Client: The site on this (S)-ureidoglycine aminohydrolase cupin domain-containing protein mixes aromatic rings with acidic and basic side chains, mostly on strands. How does a nanobody cover the rings while satisfying the charges beside them?

The target is: MVKFDKKKPTQEELTKLGVKEWGTWTKEVSEFPWEYDSKETFYVLEGEAEIASEGETISFGPGDLVTCYSGLKCTWNVKKPIKKHYRFGD

The starting nanobody is: QVQLQESGGGLVQPGGSLRLSCAASGSVDRILITGWYRQVPGKERELVATILSSGRTNFADSARGRFTISRGNAKNTVYLQMNNLKPEDTAVYYCWSVEQGGTYRQTWGQGTQVTVSS

Here is the predicted structure of the unmutated complex.
């Protein structure tokens, strides 16, 4: 079962998704647990972080488009203050 | 929406203990995570401890081993038990929560002063 994935989207993909209209979220350097009850898709503008779940880790930074699926239980580790556009749901 | 009210701060001698309380009201069923930040004047606030609605916890290195975080039976109150307090723990402590999904709605309490001084 896919828990999360990451890609480097093209400008065309970002425009089609409407990323500029999504919400904006920031977080300081920190480590905290997280559990998803709905899918989140986010595009990183600044910073660096990773998400760990059941022995698997994904790292991301500016330019990454990341999806975290409903049911994911994880730990966020923000390495550099992160800024991202985000959207919940399908 | 969620509202948060802190209590339990005060003046304590080095080596003492305090228990902070964070009472939540409103749409409490939507809370994913509750935590405590602290802030010393002139410095950035820092996350000290967190607890998920599921009960999973995490602590900053500065708190690990001396502080514990727990939830009351009704899940509307979160406690920060602070033991072996030191002058460097002096700060305003803020309760903080984030609601599940949607807009990452964050709520902050008003803050409660903890002062550790002889």
């Amino acid at each position: 079962m896919v828990k999360f994935d990451k890609k480097k989207p093209t400008q065309e993909e970002l425009t089609k998704l409407g990323v500029k209209e999504w919400g904006t979220w920031t977080k300081e350097v920190s480590e905290f647990p997280w559990e998803y009850d709905s899918k989140e898709t986010f595009y990183v503008l600044e910073g660096e972080a990773e998400i760990a779940s059941e022995g698997e880790t994904i790292s991301f930074g500016p330019g990454d488009l990341v999806t975290c699926y409903s049911g994911l239980k994880c730990t966020w580790n923000v390495k550099k203050p992160i800024k991202k556009h985000y959207r919940f749901g399908d | 929406q969620v509202q948060l009210q802190e209590s339990g701060g005060g003046l304590v001698q080095p080596g003492g203990s305090l228990r902070l309380s964070c009472a939540a009201s409103g749409s409490v069923d939507r809370i994913l995570i509750t935590g405590w930040y602290r802030q010393v004047p002139g410095k950035e606030r820092e996350l000290v401890a967190t607890i998920l609605s599921s009960g999973r916890t995490n602590f900053a290195d500065s708190a690990r081993g001396r502080f514990t975080i727990s939830r009351g039976n009704a899940k509307n109150t979160v406690y920060l038990q602070m033991n072996n307090l030191k002058p460097e723990d002096t700060a305003v402590y803020y309760c903080w929560s984030v609601e599940q999904g949607g807009t990452y709605r964050q709520t902050w309490g008003q803050g409660t002063q903890v002062t550790v001084s002889s």

Consultant: Swapping the binder's side chains lets us explore that. All structures and changes in binding here are predictions, not measurements. Numbering runs sequentially along each chain, without an antibody scheme, and each variant is built on and compared with the running best.

Client: What does Leu32→Arg do in the binder's CDR1?

Consultant: Computed binding goes up sharply. Leucine only rests against the target's Trp34. Arginine keeps that contact, hydrogen-bonds to the backbone of target Glu35 and forms a salt bridge with target Asp37. Its long stem and charged tip seem to suit a ring with an acid nearby. This becomes the running best.

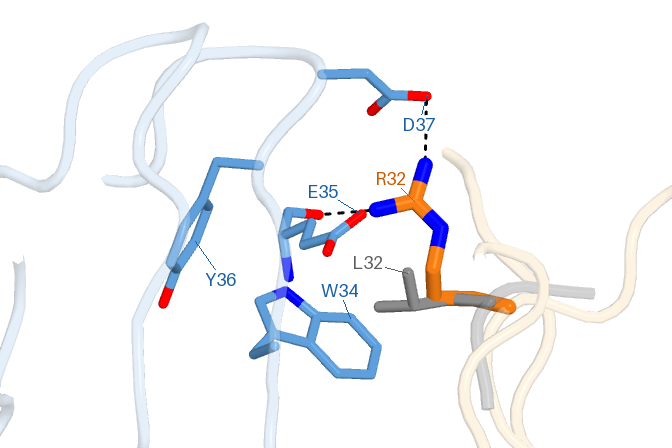
Leu32→Arg beside target Trp34, Glu35 and Asp37, with the old side chain gray, the new one orange and target residues blue. Here and below, any dashes link polar atoms that lie close in one sampled model; some don't hold up in repeat predictions, and the text doesn't count them.

Client: How about Ser54→Gly in CDR2 with Tyr104→Phe in CDR3?

Consultant: The predicted effect is strongly negative, and no reliable pose emerges. Ser54 hydrogen-bonds to target Glu35. Tyr104 nestles among the target's Trp25, Trp34, Tyr86 and Phe88 and hydrogen-bonds to its Glu40 and Lys84. Both swaps remove a hydroxyl, so either could be responsible.

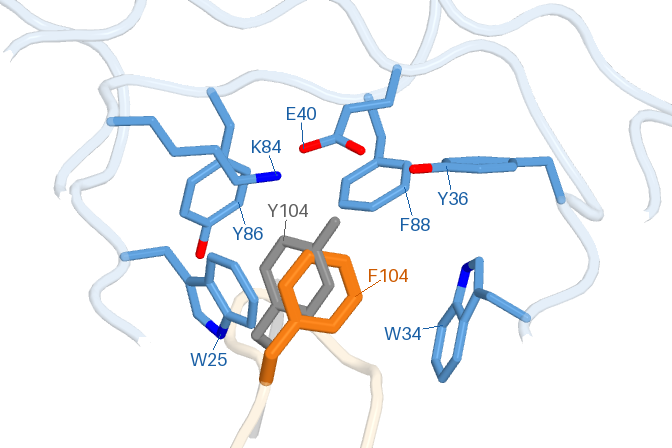
Tyr104→Phe among target Trp25, Trp34, Glu40, Lys84, Tyr86 and Phe88.

Client: And Ser54→Ala with Arg56→Glu, both in CDR2?

Consultant: Computed binding drops steeply, leaving the placement uncertain. Arg56 forms a salt bridge with target Glu35 and hydrogen-bonds to target Thr75 and the backbone of Cys74. Glutamate would probably repel Glu35, just as alanine withdraws the serine's bond to it.

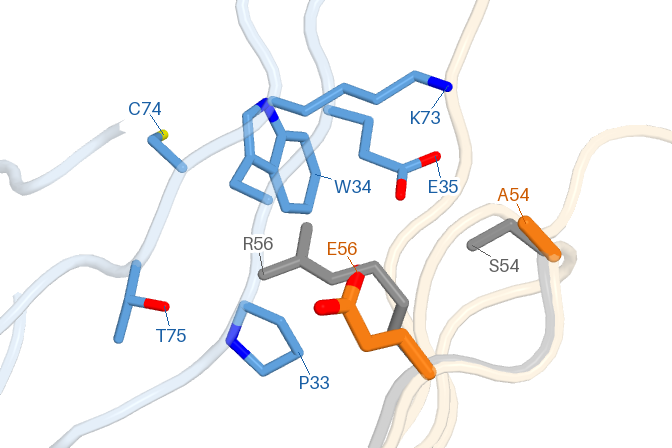
Arg56→Glu and Ser54→Ala, laid onto the earlier pose, near target Glu35, Cys74 and Thr75.

Client: What happens with Asn58→Phe, further along CDR2?

Consultant: Computed binding goes down. Asparagine hydrogen-bonds to target Glu31 and lies against it, Phe32 and Pro33. Phenylalanine still touches Glu31 and Pro33 but cannot make the bond, and both it and the binder's Leu47 lose touch with target Phe32. A compact polar group appears to fit better.

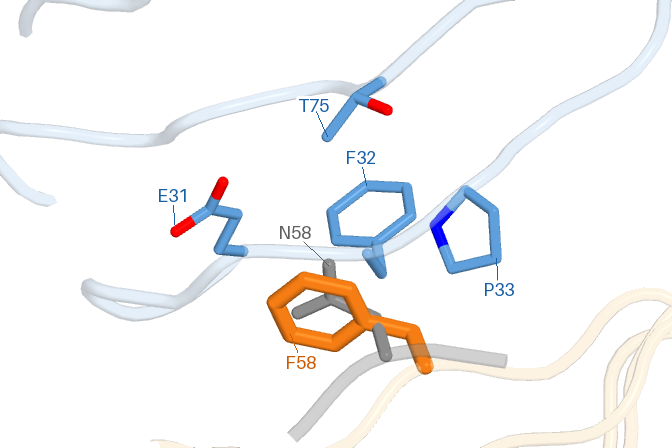
Asn58→Phe beside target Glu31, Phe32 and Pro33.

Client: What of Ile33→Leu in CDR1 with Gly101→Ser in CDR3?

Consultant: The predicted effect is positive. Leucine keeps isoleucine's contacts with target Pro33 and Trp34 and also reaches Phe32. Gly101 only grazes target Phe88, and serine has no lasting contact. Elsewhere, binder Trp96 meets target Lys27, and binder Gln100 meets target Trp34 and Phe88. Leucine's different branching may fit the surface better, though the serine could act through loop shape. Both swaps join the running best.

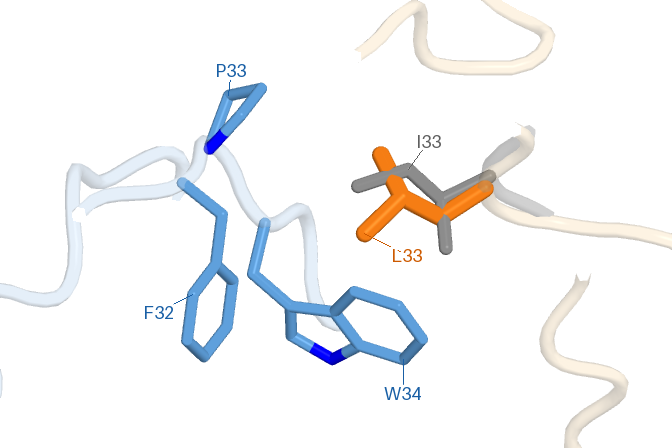
Ile33→Leu against target Phe32, Pro33 and Trp34.

Client: Suppose we take Leu33→Ala with Thr50→Asp in CDR2?

Consultant: Computed binding falls a long way, with no dependable pose. Alanine is probably too short to replace leucine's packing. Thr50 sits at the fringe of target Phe32 and Pro33, where aspartate would bring a charge to a nonpolar surface. Either could hurt.

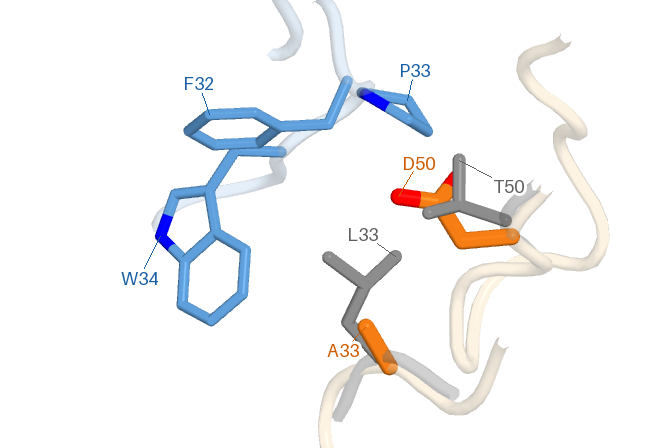
Leu33→Ala and Thr50→Asp, laid onto the earlier pose, by target Phe32, Pro33 and Trp34.

Client: How do Leu52→Lys and Arg56→Lys fare in CDR2?

Consultant: Their predicted effect is heavily negative, and the complex cannot be placed with confidence. Leu52 covers target Pro33, Trp34 and Glu35, and a charge may be unwelcome over those rings. Lysine at 56 stays positive but lacks arginine's broad tip, which may be needed to hold target Glu35 and the Cys74 backbone together.

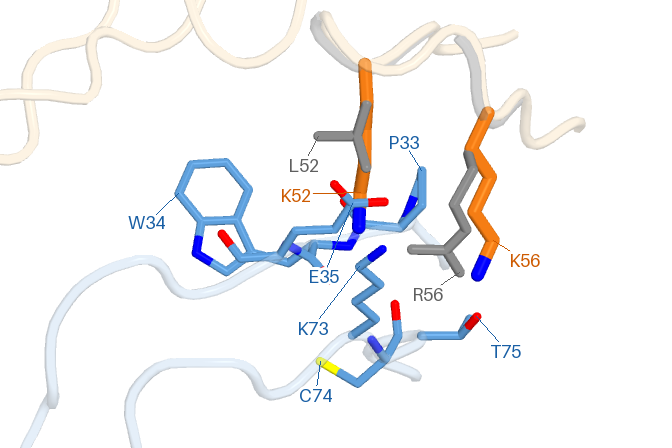
Leu52→Lys and Arg56→Lys, laid onto the earlier pose, near target Pro33, Trp34, Glu35 and Cys74.

Client: And Leu52→Met with Tyr104→Val?

Consultant: Computed binding goes down substantially. Methionine touches the same target residues as leucine. Valine keeps target Trp25 and Phe88 but loses the tyrosine's packing with Trp34, Glu40 and Tyr86, along with its hydrogen bonds. That points toward the missing tyrosine, without clearing the methionine.

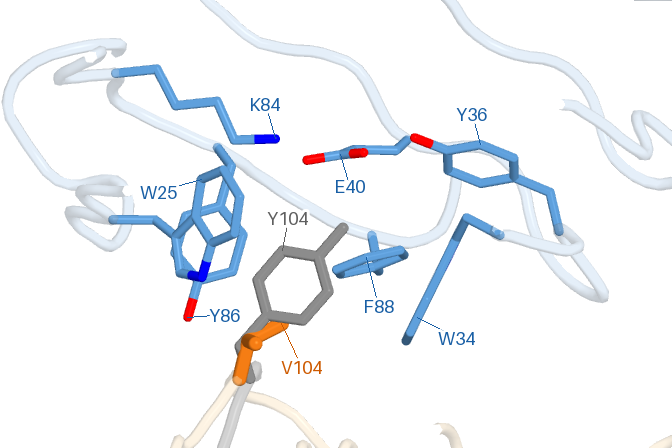
Tyr104→Val among target Trp25, Trp34, Glu40, Tyr86 and Phe88.

Client: What about Leu52→Val with Ser54→His?

Consultant: A large negative effect is predicted, with no trustworthy pose. Valine may fall short of the target's Pro33 and Trp34, while histidine may be too bulky to copy serine's bond to target Glu35.

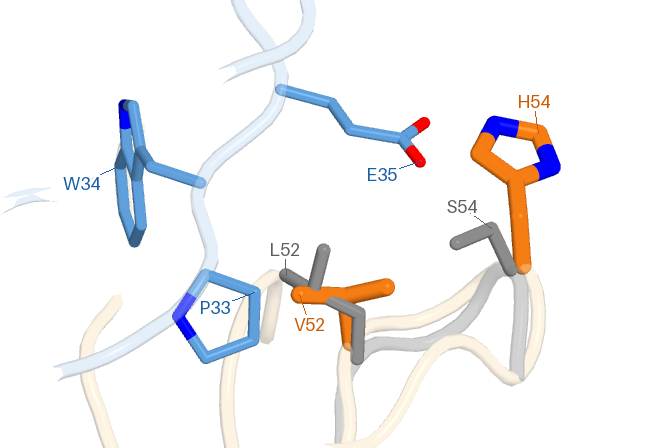
Leu52→Val and Ser54→His beside target Pro33, Trp34 and Glu35.

Client: What does Gly102→Phe do in CDR3?

Consultant: Computed binding is essentially unchanged. Glycine only skims target Tyr86 and Phe88, and phenylalanine does the same. Placing a ring near other rings does not ensure that they pack. The running best keeps its glycine.

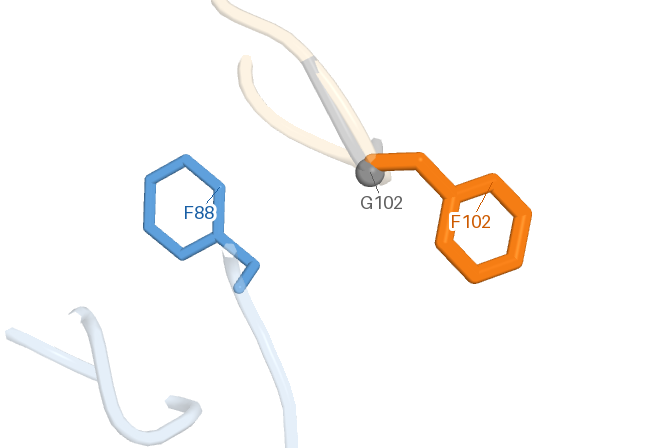
Gly102→Phe near target Phe88.

Client: How about Arg32→Met with Gln106→Tyr in CDR3?

Consultant: The predicted effect is negative. Tyrosine packs against and hydrogen-bonds to target Trp25, which glutamine hardly reaches. Methionine keeps target Trp34 but gives up the Asp37 salt bridge and the Glu35 backbone bond. Binder Asn58 also loses its bond to target Glu31, and binder Trp96 leaves target Lys27. These losses seem to outweigh the new contacts.

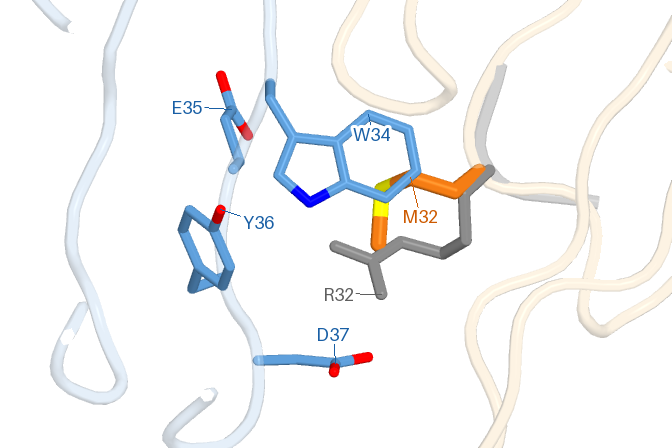
Arg32→Met beside target Trp34, Glu35 and Asp37.

Client: And Thr50→Met by itself?

Consultant: Computed binding drops sharply. Methionine packs against target Phe32 and Pro33, which threonine only brushes, and binder Asn58 shifts its hydrogen bond from the side chain of target Glu31 to its backbone. The contacts do not explain so large a loss, though crowding is possible.

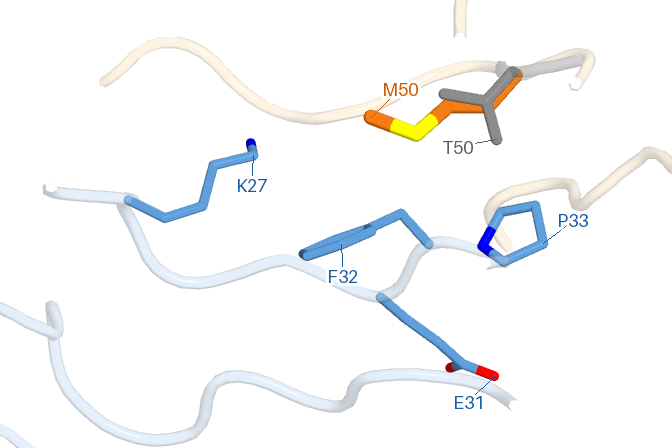
Thr50→Met near target Glu31, Phe32 and Pro33.

Client: What happens with Arg32→Tyr?

Consultant: The predicted effect is strongly negative. Tyrosine preserves both the contact with target Trp34 and the bond to the Glu35 backbone, but has no salt bridge to Asp37. Binder Asn58 again shifts to the backbone of target Glu31. Leucine, methionine and tyrosine all touch the tryptophan, so arginine's advantage probably lies in its charge.

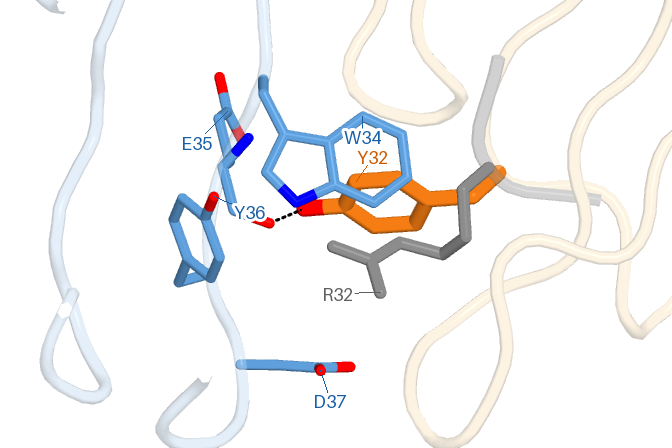
Arg32→Tyr beside target Trp34, Glu35 and Asp37.

Client: What of Leu52→Phe with Tyr104→Ser?

Consultant: Computed binding goes far down, and no convincing pose is found. Serine has a hydroxyl, but presumably can neither fill the target's aromatic cluster nor reach its Glu40 as tyrosine does. Phenylalanine may also crowd the space that leucine occupies over target Pro33.

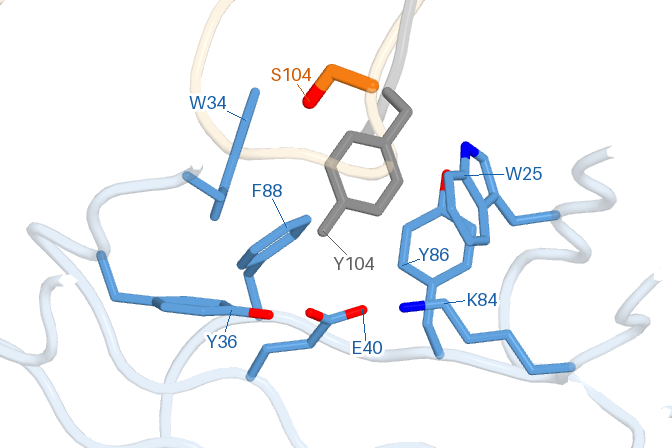
Tyr104→Ser, laid onto the earlier pose, among target Trp25, Trp34, Glu40, Tyr86 and Phe88.

Client: And Leu52→Ala with Tyr104→Phe?

Consultant: The predicted effect is again large and negative, with the pose unresolved. Alanine would remove much of leucine's packing, and phenylalanine cannot donate a hydrogen bond to target Glu40. Neither position is ever changed alone, so the hydroxyl's importance remains an inference.

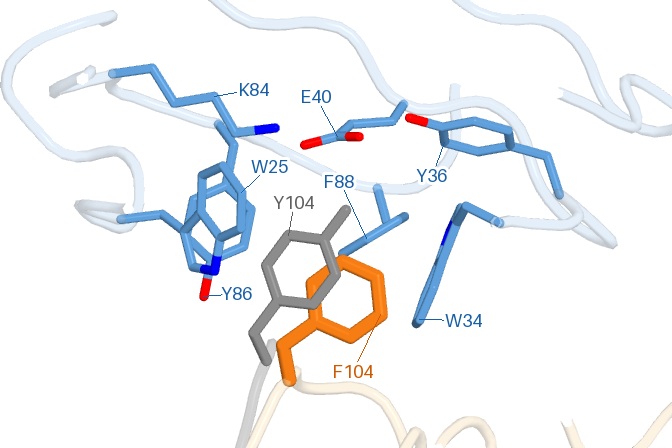
Tyr104→Phe, laid onto the earlier pose, among target Trp25, Trp34, Glu40, Tyr86 and Phe88.

Client: How do Val98→Tyr and Thr103→Ser fare in CDR3?

Consultant: Computed binding falls steeply. Valine touches target Trp34, and tyrosine adds packing and a hydrogen bond with Trp25. Serine, like threonine, only skirts target Tyr86 and Phe88. Meanwhile binder Asn58 loses its bond to target Glu31, and binder Trp96 parts from target Lys27. The bulky ring may displace the binder, although the serine could contribute.

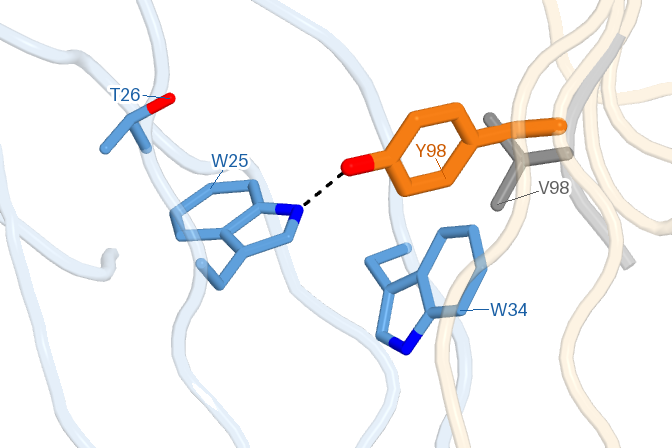
Val98→Tyr by target Trp25 and Trp34.

Client: What about Val28→Thr in CDR1 with Val98→Leu?

Consultant: Computed binding goes up. Position 28 has no steady contact either way, while leucine extends valine's reach from target Trp34 to Trp25 as well. Binder Gln106 also settles against target Trp25, and binder Arg56 against target Pro33. A modest nonpolar extension plausibly bridges the tryptophans without tyrosine's bulk, though its share is not isolated. Both swaps are kept.

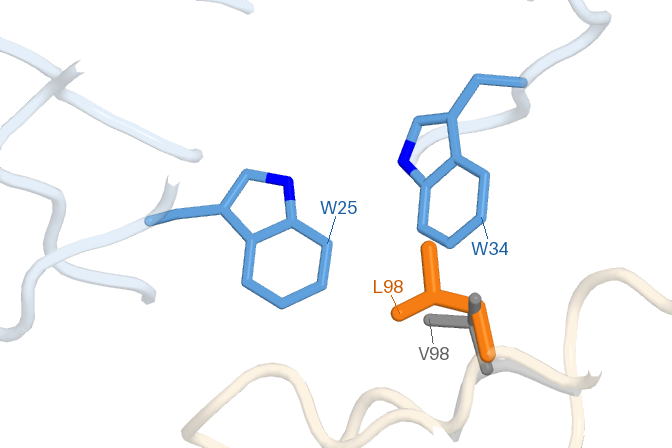
Val98→Leu by target Trp25 and Trp34.

Client: Which design comes out best overall?

Consultant: That one, carrying Val28→Thr, Leu32→Arg, Ile33→Leu, Val98→Leu and Gly101→Ser. Its predicted binding is far above the start's, and the modelled interface is confident.

Its sequence is: QVQLQESGGGLVQPGGSLRLSCAASGSTDRIRLTGWYRQVPGKERELVATILSSGRTNFADSARGRFTISRGNAKNTVYLQMNNLKPEDTAVYYCWSLEQSGTYRQTWGQGTQVTVSS

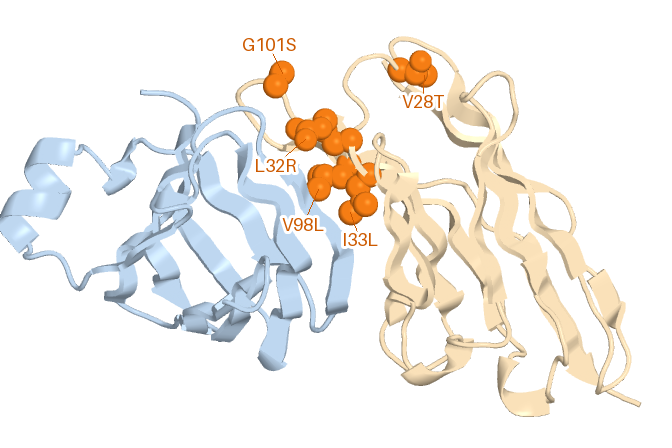
The final complex, with the target pale blue, the binder pale orange and side chains that differ from the start as orange spheres.

Client: So what does this target want from a binder?

Consultant: The predictions favor medium-sized nonpolar side chains over its rings, with leucines at binder positions 33, 52 and 98 gathered around target Trp34. They favor tyrosine at 104, filling the aromatic cluster while bonding to target Glu40.

The target's acids call for matched partners: binder Arg32 for Asp37, binder Arg56 and Ser54 for Glu35, and binder Asn58 for Glu31. In the binder's framework, Tyr37 bonds to target Lys27 and Glu28, and Leu47 lies against target Ser30 and Phe32, though neither is varied.

The clearest things to avoid, from single swaps, are losing the charge at 32, lengthening Thr50 to methionine and putting a nonpolar ring at 58. Paired swaps also caution against disturbing 52, 54, 56 or 104, shrinking 33, or placing tyrosine at 98. Extra contacts tend not to raise predicted binding when existing polar pairings are lost along the way.